The starting design is an 89-residue minibinder that rests two helices against ClpS, the ATP-dependent Clp protease adapter protein from Pseudobdellovibrionaceae. All structures and binding effects here are computed predictions, and experiments might show something different.

Target sequence: MTRTGIETEDQIQEQTTKPKMFVVFVHNDPVTPRGFVVEVLTRYFQKNAEQATQIMMTAHTQGMGAVGVYTLEIAETRSSIANQYAREQGFPLHFSVQEEDQK

Starting binder sequence: DLYLRYLKQFEKQVREAEEEFKKGEDLEELLLDIDWAINKLDDFEKRIEREEEKGEEEDEEEAEEIKKEAAKLKKKLKEMKKELERRLQ

Predicted complex (target, then binder):
Amino acid sequence: MTRTGIETEDQIQEQTTKPKMFVVFVHNDPVTPRGFVVEVLTRYFQKNAEQATQIMMTAHTQGMGAVGVYTLEIAETRSSIANQYAREQGFPLHFSVQEEDQK
Amino acid sequence: DLYLRYLKQFEKQVREAEEEFKKGEDLEELLLDIDWAINKLDDFEKRIEREEEKGEEEDEEEAEEIKKEAAKLKKKLKEMKKELERRLQ
Repeated sequence: MTRTGIETEDQIQEQTTKPKMFVVFVHNDPVTPRGFVVEVLTRYFQKNAEQATQIMMTAHTQGMGAVGVYTLEIAETRSSIANQYAREQGFPLHFSVQEEDQK
Repeated sequence: DLYLRYLKQFEKQVREAEEEFKKGEDLEELLLDIDWAINKLDDFEKRIEREEEKGEEEDEEEAEEIKKEAAKLKKKLKEMKKELERRLQ
């Protein structure tokens, strides 16, 4: 089993790289109302109502739901703004950022 | 107290549901909001019960009062749900 990068044929393809990507997760919580979760997902993550409902139900059933995959800057900025907005409205709704596994 | 803050949030949600019911607009969306709130209140009551069983609740008299108020809010939502279902037939 080889663990090293192949320096012959693979070198020709190393010119193409993609940036690291990050998943934003929304977390289930005990009190945040349905309409507020939908509002945040549509306003800060450009989800339509159907997408927002699906994400919300996944968070409800599994503890958290994937909102989307973004570059680091976008994931952190949108999550920070969404979290701040939730706290300003008195809700514990929370968005976290996690590096996507690379393949 | 965290539970008291959550109870006050639910009280606000019930008041808002009552206001939306009076408006008579988007009643199908209101029904979804009410179902969601009922489920969250049920989970809230169960969370308090679990902490009482484990002896983790510092003020059991307050916890019982909060559970009673949560049950009242849930009853209000269930009554409103029945009326909405009648109107949406």

On binder helix 1, Tyr6, Gln9, Phe10 and Gln13 gather around the target loop containing Pro30 and Val31. On helix 2, Glu29, Leu32 and Asp33 meet target Arg34, Trp36 lies against target Pro33, Arg34, Met56 and His60, and Lys40 hydrogen bonds to target Asn28 and the Asp29 backbone. Each candidate is made from the best design so far, the current lead, and compared with it.

What does Y6I/Q13F do? Binder Tyr6 rests on target Pro30 and Val31, while binder Gln13 touches target Pro33 and hydrogen bonds to the Val31 backbone.

Result: A large predicted loss, with no reliable placement of the binder. Phenylalanine cannot supply glutamine's hydrogen bond, and isoleucine has less reach than tyrosine, so either change could be responsible.

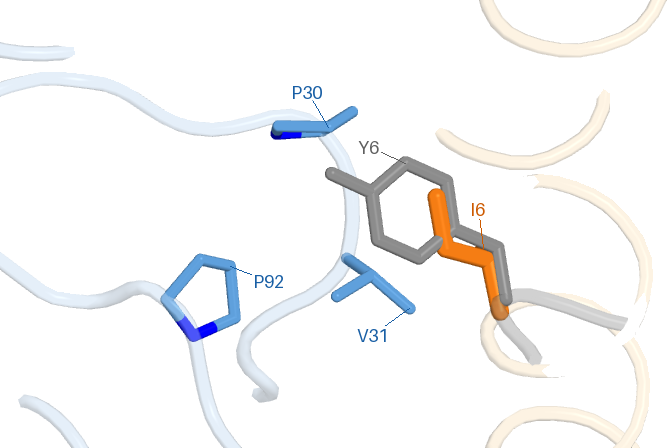
Y6I overlaid on the earlier pose near target Pro30, Val31 and Pro92, with the old side chain gray, the new one orange and target residues blue. Throughout, dashed lines are the polar contacts of just the one model drawn; a bond that most other predictions lack is treated as absent in the text.

How does Q9L/K12R fare? Binder Gln9 lies against target Val31 and Phe91, and binder Lys12 has no lasting contact with the target.

Result: It comes out ahead in the prediction and becomes the current lead. Leu9 keeps the same partners, while Arg12 reaches target Phe91 and hydrogen bonds to the backbone of target Gln89. Leucine may suit this nonpolar patch better than glutamine, though the new arginine contacts could also explain the gain.

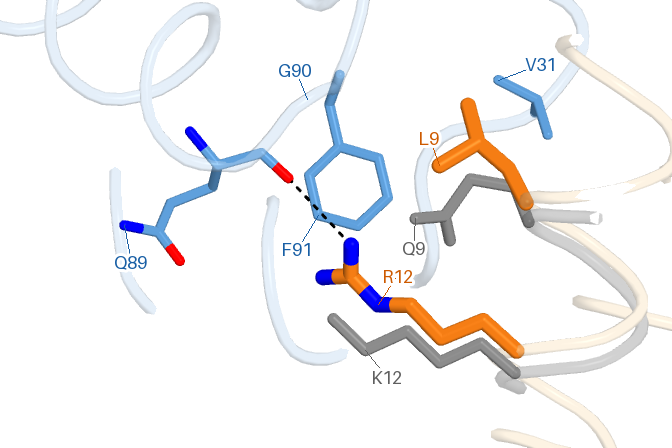
Q9L/K12R beside target Val31, Gln89, Gly90 and Phe91.

What follows from F10Q/R47K? Binder Phe10 sits against target Val31, and binder Arg47 grazes target Pro30.

Result: The pair is predicted to diminish binding greatly. Gln10 hydrogen bonds to the target Pro30 backbone but gives up Val31, and Lys47 makes no steady contact. The lost packing probably outweighs both that bond and a new contact between binder Lys40 and target Asp29.

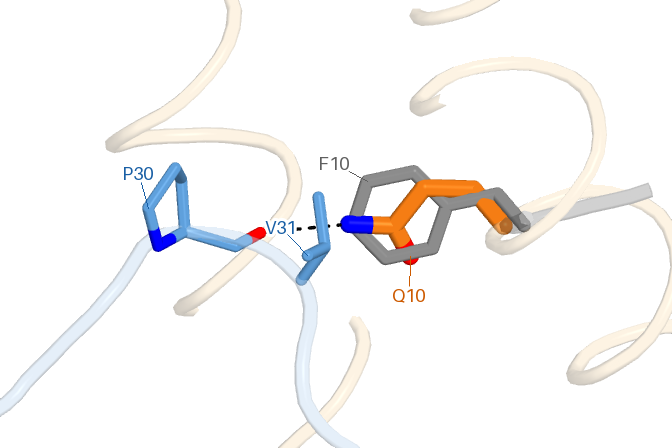
F10Q with target Pro30 and Val31.

What about F10L/L32A? These changes shrink binder Phe10, on target Val31, and binder Leu32, on target Arg34.

Result: This candidate comes out far behind in the prediction, and its position on the target is uncertain. Less nonpolar surface on both helices is a plausible cause, but the two effects cannot be separated.

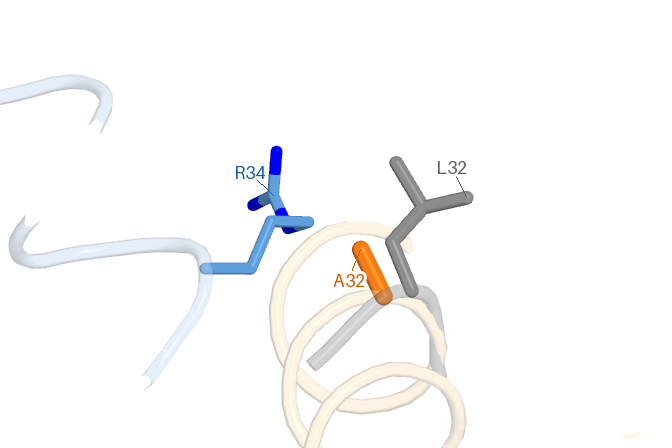
L32A overlaid on the earlier pose beside target Arg34.

How does R12W/E29D/W36Y compare? Binder Arg12 contacts target Gln89 and Phe91, and binder Glu29 forms a salt bridge with target Arg34. Binder Trp36 hydrogen bonds to the target Thr32 backbone amid Pro33, Arg34, Met56, Met57 and His60.

Result: It is predicted to be strongly deleterious, and no dependable complex emerges. Tyrosine may be unable to reproduce both the broad surface and the bond geometry of Trp36, although the other two changes could contribute.

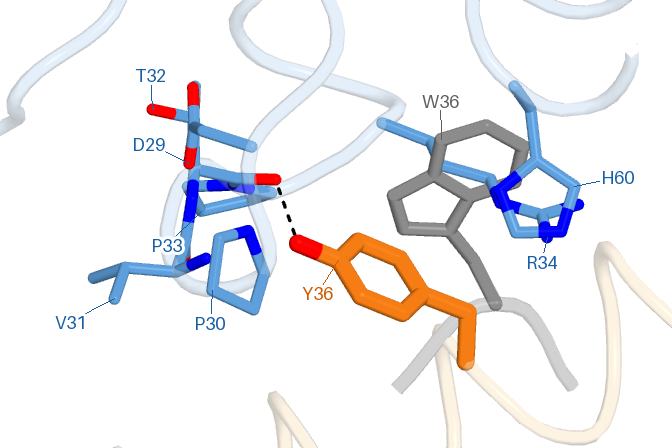
W36Y among target Asp29, Pro30, Val31, Thr32, Pro33, Arg34 and His60.

What happens with E29D/L32Y? Both binder residues meet target Arg34, Glu29 through its charge and Leu32 through packing.

Result: The predicted loss is large. Asp29 still forms the salt bridge and Tyr32 still lies against the arginine, so the contacts do not explain the outcome.

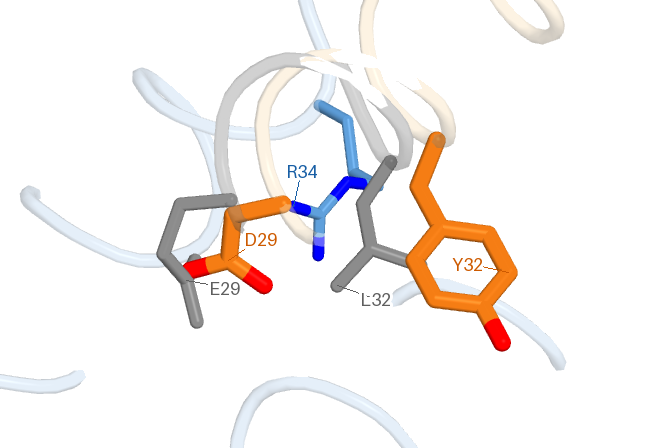
E29D/L32Y around target Arg34.

Where does F10A/L32M/D43E land? Binder Phe10 and Leu32 lean on target Val31 and Arg34 respectively, and binder Asp43 just brushes target His60.

Result: Far behind the current lead in the prediction, without a well-defined binding arrangement. Alanine removes the ring that covered target Val31, a likely cost, though this candidate does not isolate it.

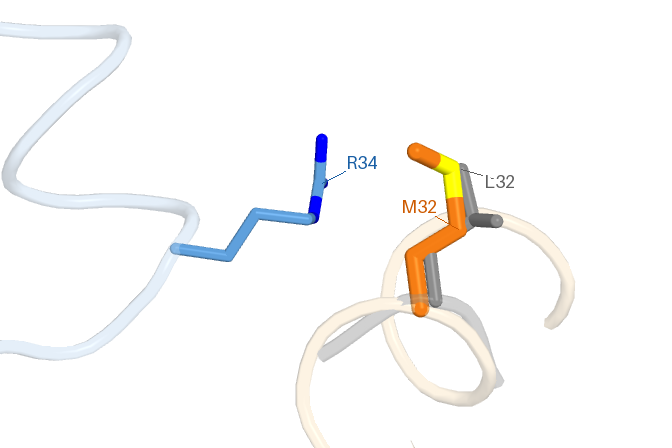
L32M overlaid on the earlier pose next to target Arg34.

What is the effect of L9M/D43E? Binder Leu9 covers target Val31 and Phe91, while binder Asp43 lies at the edge of target His60.

Result: These changes are predicted to diminish binding. Met9 keeps both partners and adds target Gly90, and Glu43 makes only glancing contact with target Asn28, Asp29 and His60. Touching more residues need not help: methionine's flexibility may carry a cost, as may bringing a negative charge near target Asp29.

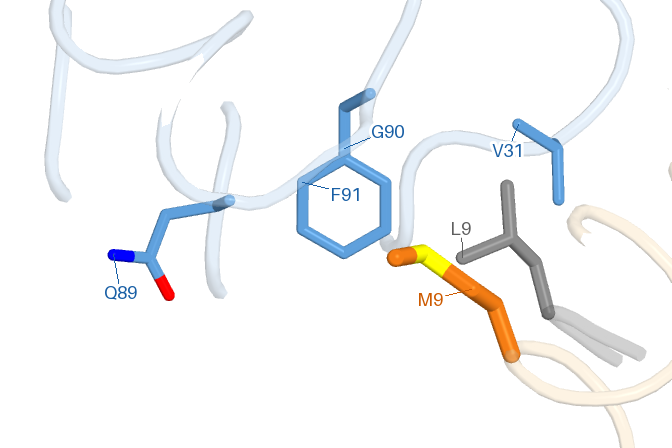
L9M with target Val31, Gln89, Gly90 and Phe91.

How does the binder respond to Y6M/F10H? Its Tyr6 touches target Pro30 and Val31, and its Phe10 shares the Val31 contact.

Result: A large predicted loss, leaving no trustworthy pose to inspect. Altering two neighbouring rings together may disturb the surface that receives the target loop, but neither change can be judged alone.

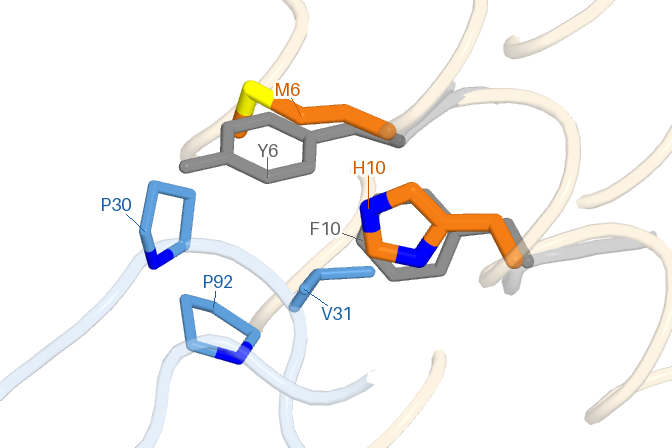
Y6M/F10H overlaid on the earlier pose near target Pro30, Val31 and Pro92.

What does F10Y/Q13A bring? Binder Phe10 contacts target Val31, and binder Gln13 bonds to that residue's backbone while touching target Pro33.

Result: Binding is predicted to diminish sharply, and the binder's placement is unresolved. Both candidates that replace Gln13 remove its hydrogen-bonding group, which suggests that the bond matters, although each carries a second change.

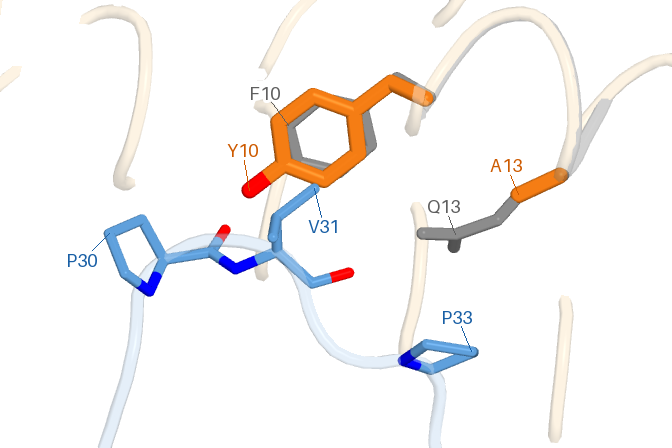
F10Y/Q13A overlaid on the earlier pose with target Pro30, Val31 and Pro33.

And L9I/K40Y? Binder Leu9 sits on target Val31 and Phe91, and binder Lys40 hydrogen bonds to target Asn28 and the Asp29 backbone.

Result: The combination is predicted to be highly deleterious and yields no convincing complex. A rigid tyrosine may fit poorly where a flexible lysine reached two polar partners. Isoleucine's different branching could also hurt.

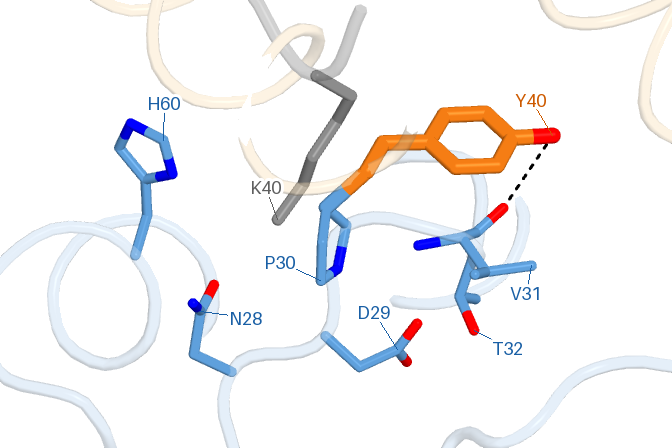
K40Y among target Asn28, Asp29, Pro30, Val31, Thr32 and His60.

What comes of F10H/D43Q/R47M? Binder Phe10 rests on target Val31, while binder Asp43 and Arg47 only skim target His60 and Pro30 respectively.

Result: The trio is predicted to boost binding and is carried forward in the current lead. His10 keeps the target Val31 contact and adds a hydrogen bond to the Pro30 backbone. Gln43 hydrogen bonds to target Asn28 and His60, and both Gln43 and Met47 settle against target Pro30. Binder Asn39 also gains packing and a hydrogen bond with target His60.

Histidine offers both packing and bonding at position 10, where glutamine offered only the bond. Yet F10H was also part of a large predicted loss alongside Y6M, so the benefit may depend on keeping Tyr6 or may come mainly from helix 2.

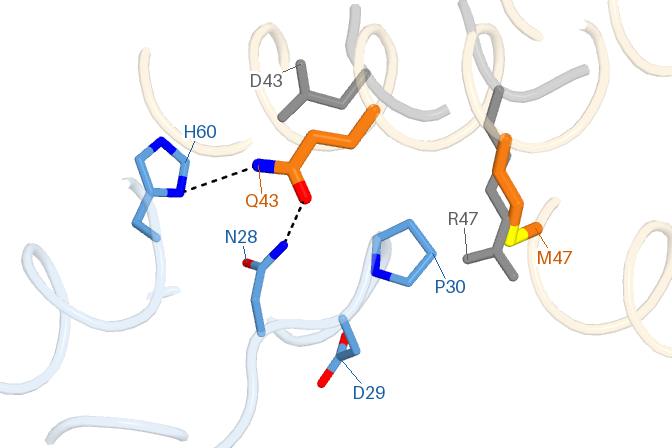
D43Q/R47M with target Asn28, Asp29, Pro30 and His60.

How does Y6R/D33N/M47F perform? Binder Tyr6 now touches target Pro30, Val31 and Pro92, binder Asp33 pairs with the charge of target Arg34, and binder Met47 lies on target Pro30.

Result: It falls far behind in the prediction. Arg6 keeps target Pro30 and Val31 but loses Pro92, Asn33 trades the salt bridge for a hydrogen bond, and Phe47 finds no stable contact. Each change gives something up, so all three may contribute.

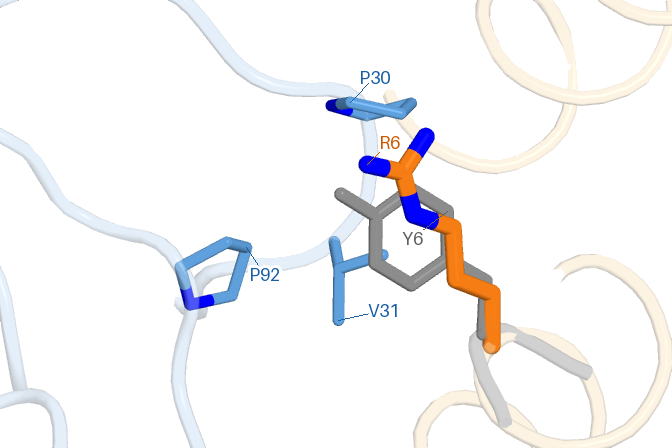
Y6R beside target Pro30, Val31 and Pro92.

What if L32Y/Q43F adds two aromatic rings? Binder Leu32 flanks target Arg34, and binder Gln43 bonds to target Asn28 and His60 while touching Pro30.

Result: A large predicted loss, with the binding geometry left in doubt. Phenylalanine cannot make the hydrogen bonds of Gln43, a likely penalty. L32Y also appeared in an earlier large loss and may share responsibility.

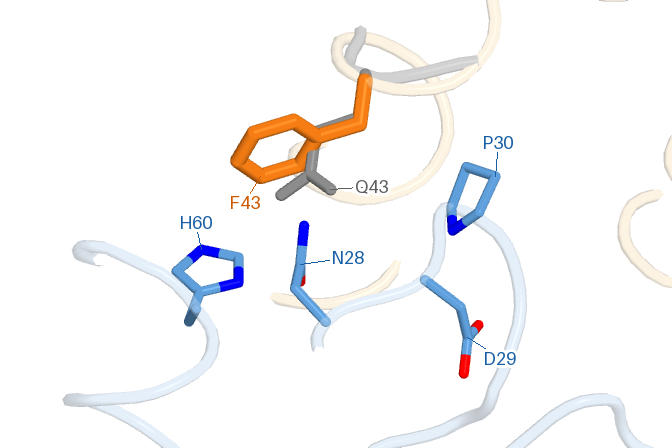
Q43F overlaid on the earlier pose near target Asn28, Asp29, Pro30 and His60.

How does L32F/M47R turn out? Binder Leu32 contacts target Arg34, and binder Met47, which here reverts to its starting residue, contacts target Pro30.

Result: This candidate comes out behind in the prediction. Phe32 stays against target Arg34, but Arg47 scarcely reaches target Pro30. Looser packing on the proline is a reasonable explanation, though the bulkier ring at position 32 may also matter.

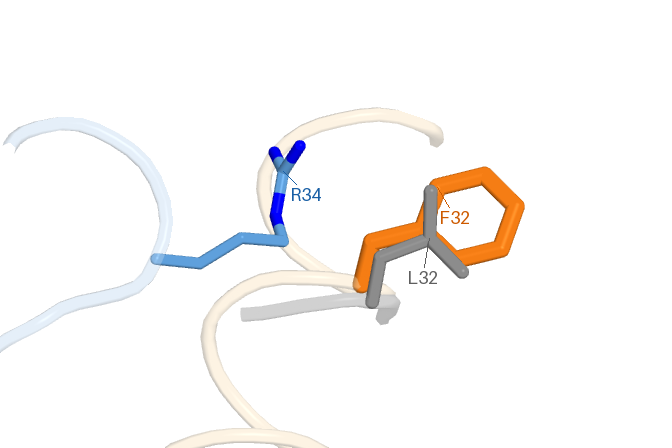
L32F next to target Arg34.

What does N39S/K46E do? Binder Asn39 touches and hydrogen bonds to target His60, whereas binder Lys46 has no persistent target contact.

Result: The changes are predicted to be beneficial, and both enter the current lead. Ser39 keeps the hydrogen bond without the packing, and Glu46 has no steady partner on the target. Binder Lys40 now touches and hydrogen bonds to target His60, and binder Gln43 bonds to that histidine's backbone. The smaller serine may give these neighbours room, although an indirect effect of the charge reversal at position 46 is also possible.

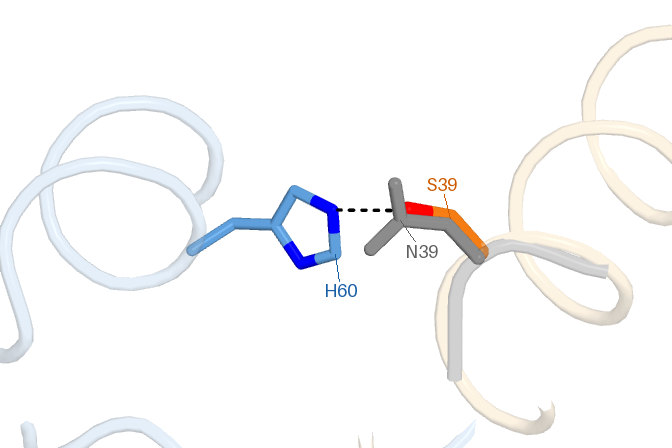
N39S beside target His60.

The best design overall carries Q9L/F10H/K12R/N39S/D43Q/K46E/R47M. It comes out far ahead of the starting design in the prediction, with a confidently modelled interface.

Final binder sequence: DLYLRYLKLHERQVREAEEEFKKGEDLEELLLDIDWAISKLDQFEEMIEREEEKGEEEDEEEAEEIKKEAAKLKKKLKEMKKELERRLQ

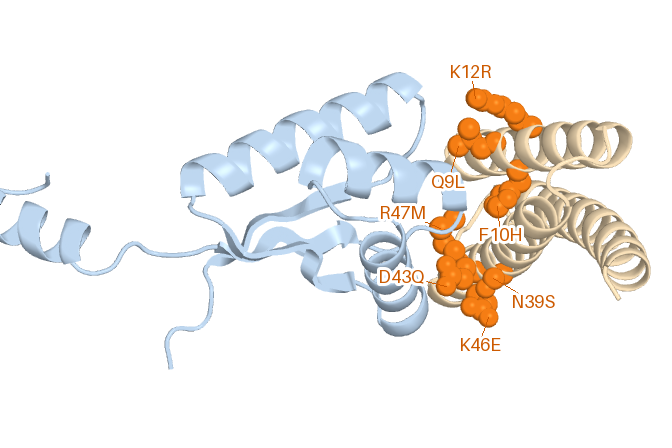
The whole final complex, with the target pale blue, the binder pale orange and side chains that differ from the start shown as orange spheres.

Because every candidate combined changes, preferences at single positions remain inferences. On binder helix 1, the predictions favor covering the nonpolar patch of target Pro30, Val31, Phe91 and Pro92 with aromatic Tyr6 and aliphatic Leu9, while binder His10 and Gln13 combine packing with hydrogen bonds to the loop's backbone. Binder Arg12 arrived with a predicted gain but is not among the final contacts.

On helix 2, they favor acidic Glu29 and Asp33, together with Leu32, around target Arg34, and the broad ring of binder Trp36 between target Pro33 and the helix bearing Met56 and His60. Target Asn28 and His60 appear to suit the binder's polar set of small Ser39, flexible Lys40 and neutral Gln43, with nonpolar Met47 against target Pro30.

The predictions disfavor combinations that replace binder Tyr6 or Trp36, give up packing at positions 10 or 47, remove hydrogen-bonding groups at 13 or 43, shorten or neutralize the acids facing target Arg34, or put aromatic rings at binder positions 32, 40, 43 or 47.